# Fitting an antibody to a charged helical surface of an HPr protein

How can a binder cover nonpolar side chains without stranding the charged ones beside them? That is the problem posed by this site on a PTS HPr component family protein from Desmospora, where helices and loops mix hydrophobic, acidic and basic residues. Our binder is an antibody Fv. Every structure and binding change here comes from a prediction model, not from the lab.

Target: MRVERTLYVERIWSIQEMAVFVSMARELDNPITLEYRSGTANGKGLLGIVSLMMKVTTGETIRLVVSGSGASDAMAALLKQLPLGIVADPKNQNCVSHTL

Starting antibody: VH: QVHLQQSGAELMKPGASVKISCKATGYNFIIYYMEWVKQRPGHGLEWLGEIKPAFNNTHYNEKFKGKATFTTDTSSNTAYMQLSSLTSEDSAVYYCSRKDLYRNKLYWGQGTSVTVSS VL: DIVMTQATPSIPVTPGESVSISCRSNKSLLDPDGKYFLYWFLQRPGQSPRLLIFRASNRASGVPDRFSGSGSGTAFTLRISRVEAADVGIYFCLQLIQTPYTFGAGTKLELK

Here is the predicted structure of the unmutated complex.
């Protein structure tokens, strides 16, 4: 099971906001990945998230990917808890992938 | 193990302010929203808004903006709601609540009764 | 804002009967993942609400199988088979799809 969402970046996260996101991700059993262009980062690793997010500018999009059992519930939990300045893009929220 | 302990009942006069507390245990208080809910007899339940202690991220129901103010004290894992300029319409039971959408659970405090005398 | 409507304020019942409680929304409660963010609660006098059904059709832990939820889109039903005296109280629906989160006005289940 793989679920993904496009996130619109209204404001660049601080390192402290990135750490909060990582903390939330670590409380879920699911594999979690952020993607930006060709780059990816493990959502449970602060250094990777910091490295990826330093490349992002305001007005761009990133992709949040959750996989494994219960991916839809994990995605819902993450989306309801996103730091201010990152929002799910309503136009791209229809993308649900059931792979294999 | 998630527990939300609210402060005791309040008897208030019109025009005063009151501050209700909700002490959280059993989960990471800083990274999750705390919800506030009002219940009046005959008016059901109304969501007042929510606050995440990390960075004081807040969302108010517009109906209650200016009436209710949310704060937190992260050193004591306690959320607060202040109600200002009290009227009889503020007489209600107020709940704090935490939603856990991953585990599909909602946790509620025991409620705090506020009575505004006429 | 999403308006949640429970058209029936009170339902008198006799123990052993089956009952259905309706809840309607003025907008779809479906999220992009195909989940309905509709929740059912029971509140007994003097108690905090107790979750019965999550995401429209799933029983919460410890809830007897005589409680079931159904529905889709904007129309939802809580069914209670073989009503017991302990089922007396007020039943609310709640949507968690978007803020402000909103409740139905409640449906009181009373013994005849």
């Amino acid at each position: 099971m793989r679920v993904e969402r496009t996130l619109y970046v209204e404001r660049i996260w601080s390192i402290q906001e990135m750490a909060v996101f990582v903390s939330m991700a670590r409380e879920l059993d699911n594999p979690i990945t952020l993607e930006y262009r060709s780059g990816t980062a493990n959502g449970k690793g602060l250094l990777g998230i910091v490295s990826l997010m330093m490349k992002v500018t305001t007005g761009e999009t990133i992709r949040l990917v959750v996989s494994g059992s219960g991916a839809s519930d994990a995605m819902a939990a993450l989306l309801k808890q996103l730091p201010l300045g990152i929002v799910a893009d309503p136009k791209n929220q229809n993308c649900v992938s059931h792979t294999l | 193990q998630v527990h939300l302990q609210q402060s005791g009942a309040e008897l208030m006069k019109p025009g005063a302010s009151v501050k209700i507390s909700c002490k959280a245990t059993g989960y990471n208080f800083i990274i999750y929203y705390m919800e506030w809910v009002k219940q009046r007899p005959g008016h059901g339940l109304e969501w007042l808004g929510e606050i995440k202690p990390a960075f004081n991220n807040t969302h108010y129901n517009e109906k209650f903006k200016g009436k209710a103010t949310f704060t937190t004290d992260t050193s004591s894992n306690t959320a607060y709601m202040q109600l200002s300029s009290l009227t009889s319409e503020d007489s209600a039971v107020y709940y704090c609540s935490r939603k856990d959408l991953y585990r599909n659970k909602l946790y509620w405090g025991q409620g705090t009764s506020v009575t505004v005398s006429s | 804002d999403i308006v949640m409507t429970q058209a029936t304020p009170s339902i008198p019942v006799t123990p052993g009967e089956s009952v259905s409680i309706s809840c309607r929304s003025n907008k779809s409660l479906l999220d992009p993942d195909g989940k309905y963010f509709l929740y059912w609660f029971l509140q007994r006098p003097g108690q905090s609400p107790r979750l019965l059904i999550f995401r429209a059709s799933n029983r919460a832990s410890g809830v007897p199988d005589r409680f079931s939820g159904s529905g889709s889109g904007t129309a939802f039903t809580l069914r209670i088979s073989r009503v017991e005296a302990a089922d007396v109280g007020i039943y609310f629906c709640l949507q968690l799809i978007q803020t402000p989160y909103t409740f139905g006005a409640g449906t009181k289940l009373e013994l005849k």

H: and L: mark the antibody's heavy and light chains, each numbered sequentially; unprefixed residues belong to the target. Each mutant is built on and compared with the baseline, the best design so far. Only improvements carry forward.

## 1. H:L101D and L:D33I

H:Leu101, in CDR-H3, packs against Ala77 and Lys80. L:Asp33, in CDR-L1, pairs with Arg5 and touches Ser72. Predicted binding strength seems lower than the baseline's. The pose shifts, H:Asp101 forms a salt bridge with Lys80, and L:Ile33 finds no steady partner. The new ion pair may not repay the lost packing and Arg5 bridge.

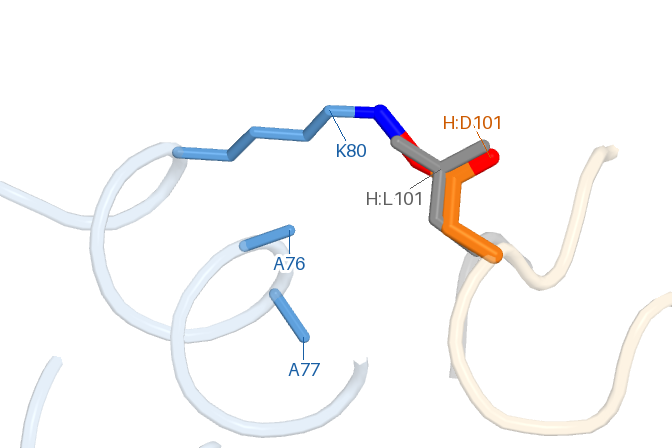
H:L101D near Ala76, Ala77 and Lys80, with the old side chain gray, the new one orange and the target blue. Throughout, dashed lines are the polar contacts of just the one model drawn; the description keeps to bonds found in a majority of the models.

## 2. H:Y102P and L:D33G

H:Tyr102, in CDR-H3, lies against Leu28, Asp73 and Ala74, hydrogen-bonding to Asn30 and the Asp29 backbone. L:Asp33 pairs with Arg5. If these substitutions are introduced, the predicted verdict is severe impairment. No reliable pose emerges. Both remove polar groups and alter backbone flexibility, so either could be responsible.

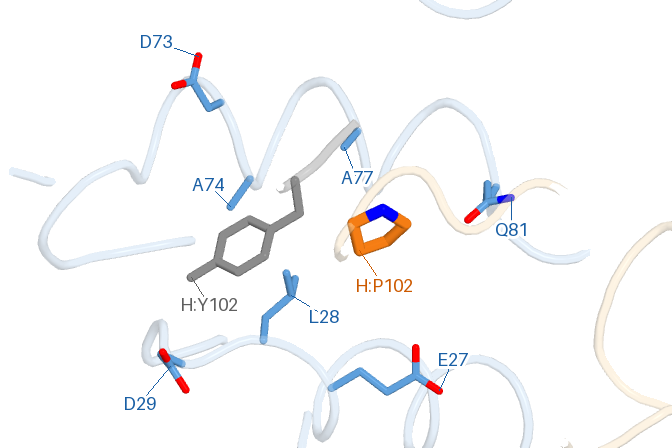
H:Y102P with Leu28, Asp29, Asp73 and Ala74.

## 3. L:D31M and L:I97M

L:Asp31, in CDR-L1, has no steady target contact, while L:Ile97, in CDR-L3, hydrogen-bonds to Lys80 through its backbone. Introducing both methionines raises predicted affinity, giving a new baseline. Neither contacts the target consistently, so local interactions do not explain the gain. The pose shifts, with H:Lys52 and H:Arg103 now bonding to the backbones of Lys80 and Glu27, respectively.

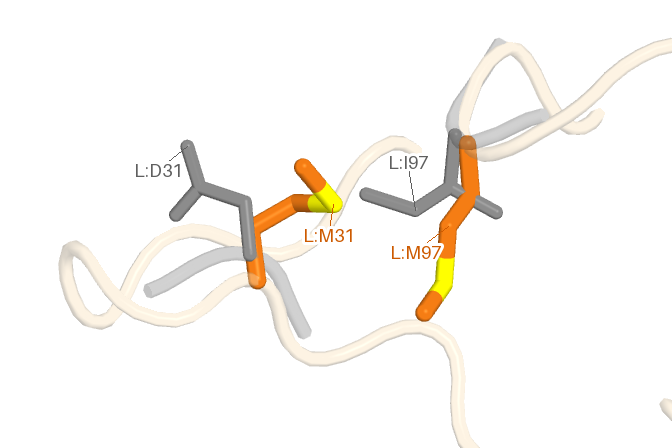
L:I97M and L:D31M, with the old binder laid onto the new pose and no target residue close enough to draw.

## 4. H:N28L and H:Y102L

H:Asn28, in CDR-H1, grazes Ser23 and Glu27; H:Tyr102 keeps its contacts around Leu28. For this mutant, predicted affinity declines sharply. The model cannot place it confidently. Leucine lacks tyrosine's ring and hydroxyl, a plausible cause, though H:N28L may contribute.

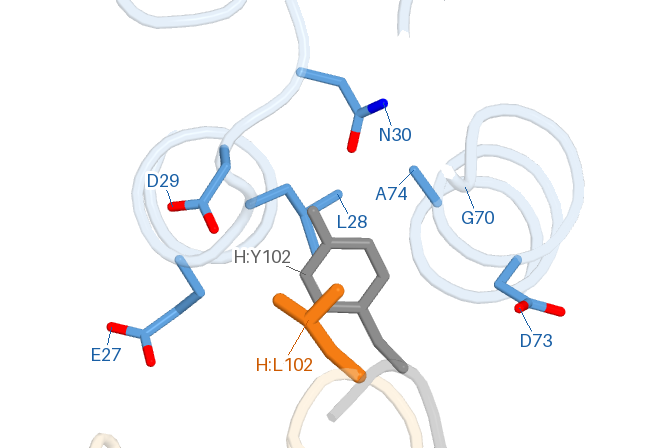
H:Y102L superimposed on the baseline pose, near Leu28, Asp29, Asn30 and Asp73.

## 5. H:K52R and H:Y102R

H:Lys52, in CDR-H2, hydrogen-bonds to Gln81 and the Lys80 backbone, while H:Tyr102 lies between Leu28 and Asp73. From what the model says, the arginines likely diminish binding greatly. The pose is uncertain. Despite nearby acids, a flexible cation may be a poor replacement for the ring, or H:Arg52 may fit badly.

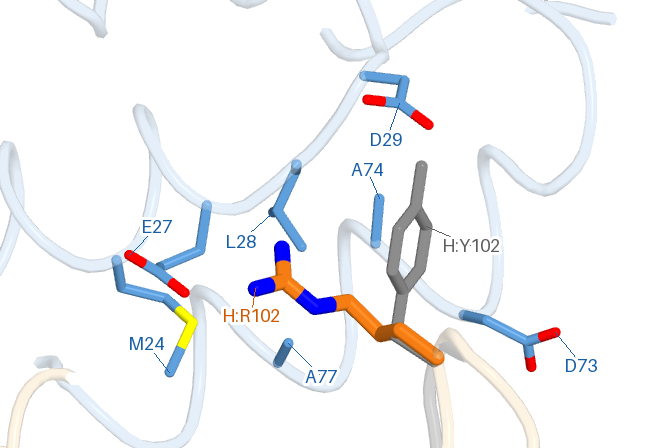
H:Y102R superimposed on the baseline pose, near Glu27, Leu28, Asp29 and Asp73.

## 6. H:K99L

H:Lys99, at the base of CDR-H3, makes no steady target contact. Provided leucine is present, the binder's hold is predicted to tighten, and this becomes the baseline. In a shifted pose, H:Leu99 packs against Lys80, which gains salt bridges to H:Glu35 and H:Glu50. Removing the antibody's own positive charge probably frees these glutamates to receive the target's lysine.

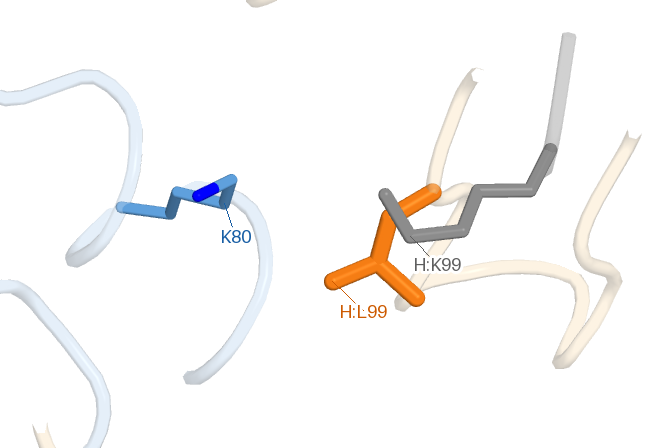
H:K99L beside Lys80.

## 7. H:Y33N and H:E50Q

H:Tyr33, in CDR-H1, packs against Lys80, and H:Glu50, in CDR-H2, pairs with its charge. Predicted binding strength seems far below the baseline's. H:Asn33 hydrogen-bonds to the Lys80 backbone and Gln81, but H:Gln50 has no steady partner, and the H:Glu35 bridge also disappears. Neutral hydrogen bonds apparently cannot replace the combined ring packing and ion pairs.

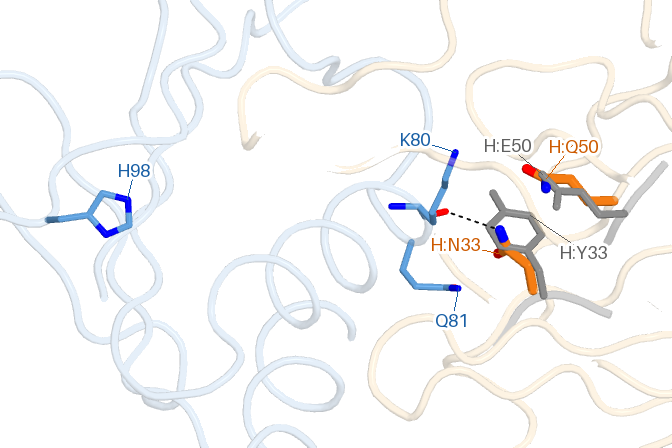
H:Y33N and H:E50Q with Lys80, Gln81 and His98.

## 8. H:Y102W and L:D33N

H:Tyr102 still bonds to Asp29 and Asn30, while L:Asp33 now hydrogen-bonds to Ser72. If both are replaced, the expected verdict is severe impairment. No dependable pose results. Tryptophan is aromatic but bulkier and lacks the hydroxyl. Together with proline, leucine and arginine, it suggests a specific need for tyrosine, although each comes with a second substitution.

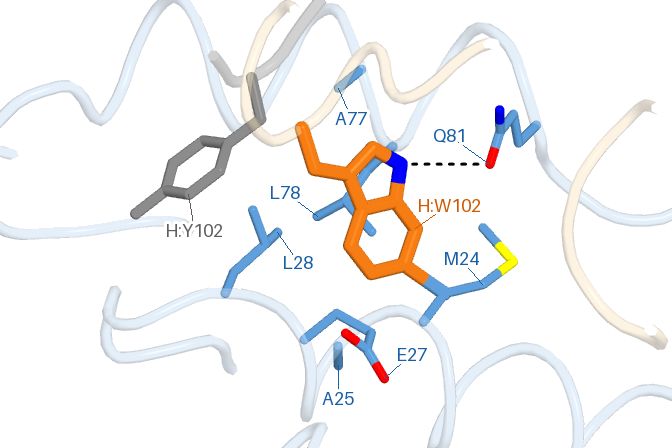
H:Y102W among Met24, Glu27, Leu28 and Ala77.

## 9. H:Y32E and H:F55I

H:Tyr32, in CDR-H1, packs on Met24 and Glu27 and hydrogen-bonds to the latter. H:Phe55, in CDR-H2, covers Gln16, Glu17 and Val20. Introducing this pair greatly lowers predicted affinity. The binder's placement becomes unreliable. Both flat rings are gone, and the new glutamate may repel Glu27.

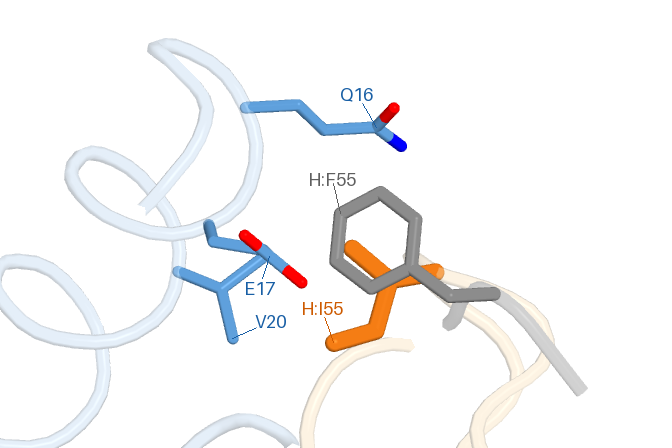
H:F55I beside Gln16, Glu17 and Val20.

## 10. H:R103N

H:Arg103, in CDR-H3, only brushes Glu27. For the asparagine mutant, predicted affinity declines steeply. H:Asn103 has no steady contact, and CDR-L1 loses packing on Gln93 and Asn94. These contacts hardly explain so large a drop; arginine may support the loop or attract the acidic surface from a distance.

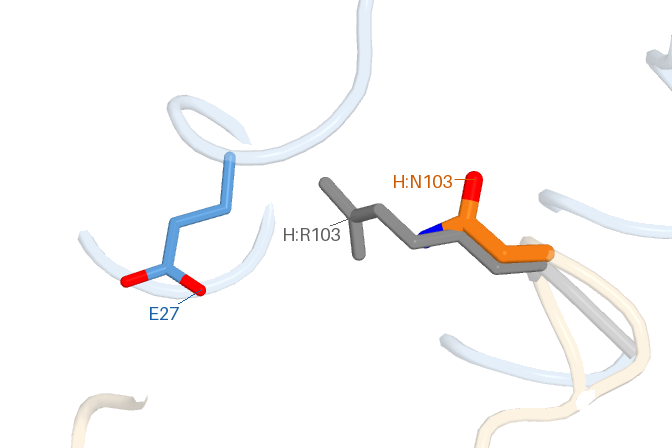
H:R103N near Glu27.

## 11. H:Y33G and L:T99Y

H:Tyr33 rests on Lys80, and L:Thr99, in CDR-L3, on His98. From what the model says, these substitutions likely weaken binding greatly. H:Gly33 offers only a backbone bond to Gln81, L:Tyr99 scarcely reaches Lys80, and the shifted pose costs H:Tyr32 its packing on Met24 and Glu27. The new ring apparently cannot compensate for the one removed.

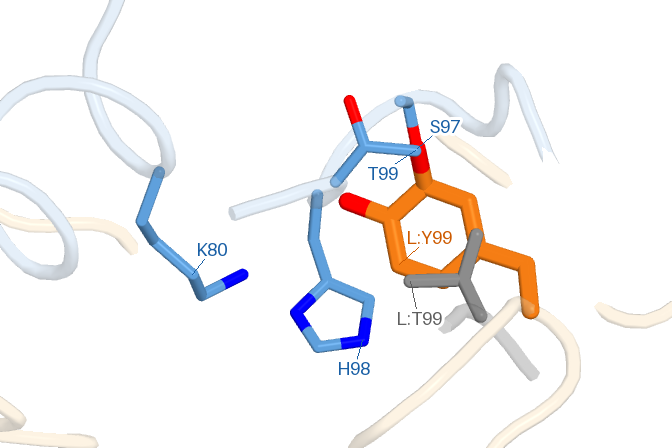
L:T99Y with Lys80, Ser97, His98 and Thr99.

## 12. L:F37Y

L:Phe37, in CDR-L1, packs against Ala76 and Val96. With tyrosine present, binding is predicted to hold about level, so the baseline stays. The ring now meets Leu100, and the L:Asp33 bond to Ser72 lapses. The added hydroxyl seems tolerated without finding a partner.

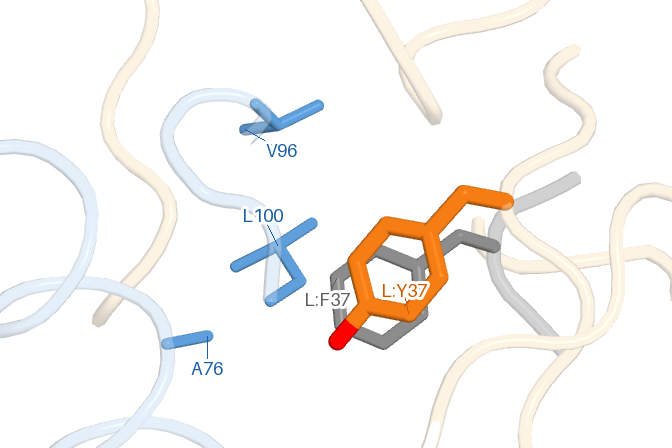
L:F37Y with Ala76, Val96 and Leu100.

## 13. H:I30T and L:F37Y

H:Ile30, in CDR-H1, has no steady target contact; L:Phe37 lies on Ala76 and Val96. Predicted binding strength seems higher than the baseline's, and both substitutions carry forward. H:Thr30 also lacks steady contact and L:Tyr37 just grazes Ala76, but H:Tyr33 gains a backbone bond to Gln81 and L:Gln98 packs on Cys95. Since L:F37Y alone is neutral, the threonine probably helps indirectly, perhaps only in this combination.

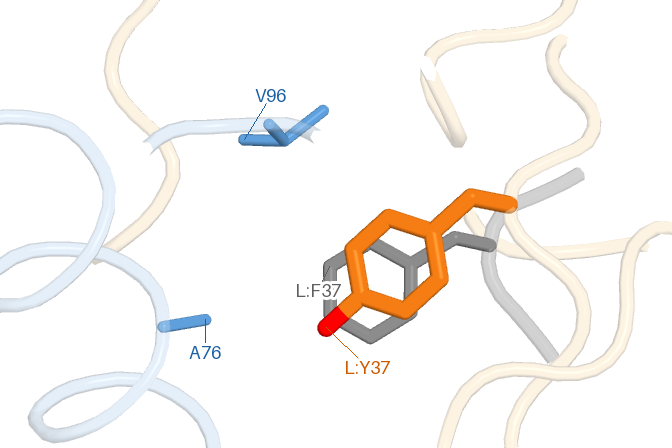
L:F37Y near Ala76 and Val96.

## 14. H:Y32S

H:Tyr32 spans Met24, Glu27 and Gln81, hydrogen-bonding to Glu27. If serine is introduced, the predicted verdict is severe impairment. H:Ser32 barely reaches Gln81, and neighboring H:Tyr33 loses its backbone bond. This lone substitution suggests that a hydroxyl is insufficient without the ring that supplies reach and packing.

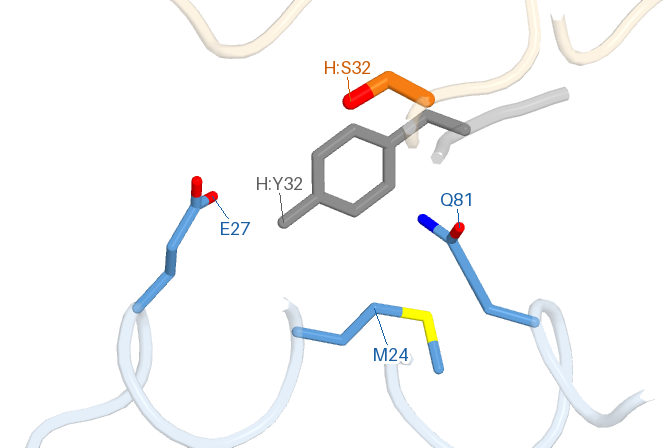
H:Y32S with Met24, Glu27 and Gln81.

## 15. H:L101A and L:T99L

H:Leu101 covers Ala76, Ala77 and Lys80, while L:Thr99 now hydrogen-bonds to the Asn94 backbone. Introducing these substitutions sharply lowers predicted affinity. No convincing pose is found. Alanine, like aspartate earlier, may leave the helix poorly covered, but the lost threonine hydroxyl could also matter.

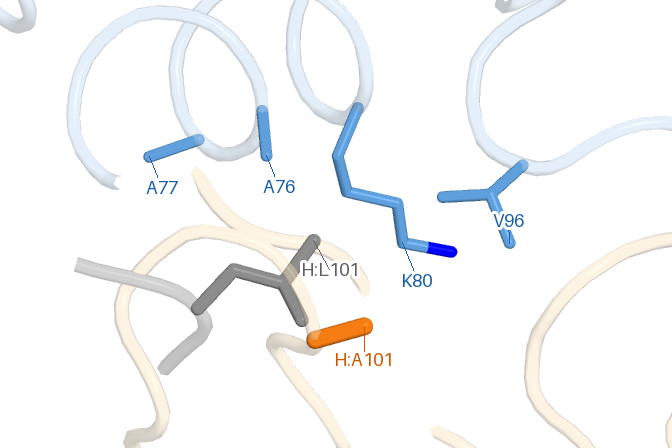
H:L101A superimposed on the baseline pose, near Ala76, Ala77, Lys80 and Val96.

## 16. H:Y32Q and H:Y33R

H:Tyr32 packs on Met24, Glu27 and Gln81, and H:Tyr33 on Lys80 and Gln81. For this mutant, predicted affinity declines substantially. H:Gln32 keeps the Glu27 hydrogen bond but loses the packing. H:Arg33 still packs, yet places positive charge beside Lys80, whose bridge to H:Glu50 disappears. Lost aromatic surface and repulsion probably both contribute.

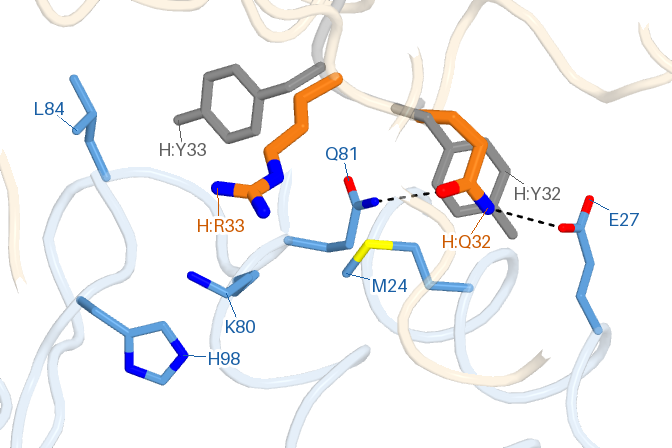
H:Y32Q and H:Y33R with Met24, Glu27, Lys80 and Gln81.

## What this target wants

The best design is mutant 13, carrying H:I30T, H:K99L, L:D31M, L:F37Y and L:I97M. It is predicted to bind far better than the starting antibody, with a confidently modelled interface.

Final antibody: VH: QVHLQQSGAELMKPGASVKISCKATGYNFTIYYMEWVKQRPGHGLEWLGEIKPAFNNTHYNEKFKGKATFTTDTSSNTAYMQLSSLTSEDSAVYYCSRLDLYRNKLYWGQGTSVTVSS VL: DIVMTQATPSIPVTPGESVSISCRSNKSLLMPDGKYYLYWFLQRPGQSPRLLIFRASNRASGVPDRFSGSGSGTAFTLRISRVEAADVGIYFCLQLMQTPYTFGAGTKLELK

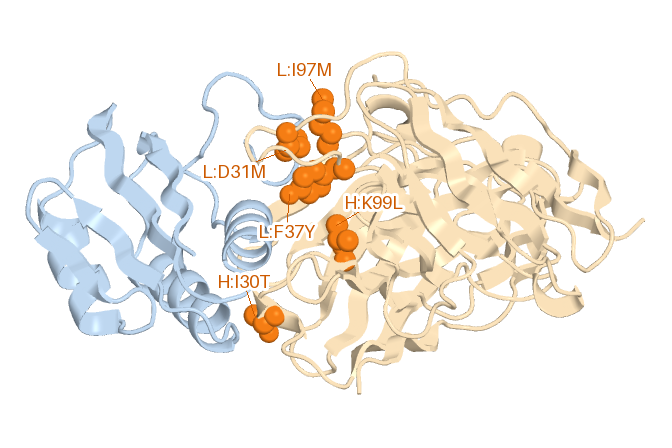
The final complex, with the target pale blue, the binder pale orange and side chains that differ from the start as orange spheres.

The predictions favor an acidic welcome for Lys80: H:Glu35 and H:Glu50 as partners, H:Tyr33 packed alongside, and uncharged leucine at H:99. They favor tyrosine at H:32, against Met24 and Glu27, and at H:102, between Leu28 and Asp73, where it combines packing with hydrogen bonds. H:Leu101 covers Ala76 and Ala77, while H:Ile31 and H:Phe55 cover Val20. L:Lys35 and L:Arg55 balance Asp73.

The predictions argue against shrinking these tyrosines, adding positive charge near Lys80, or replacing H:Arg103 with asparagine, though the cases for H:Tyr33, H:Phe55, H:Leu101 and H:Tyr102 rest on paired substitutions. Every predicted gain leaves the main packing residues intact and changes positions with little or no side-chain contact to the target.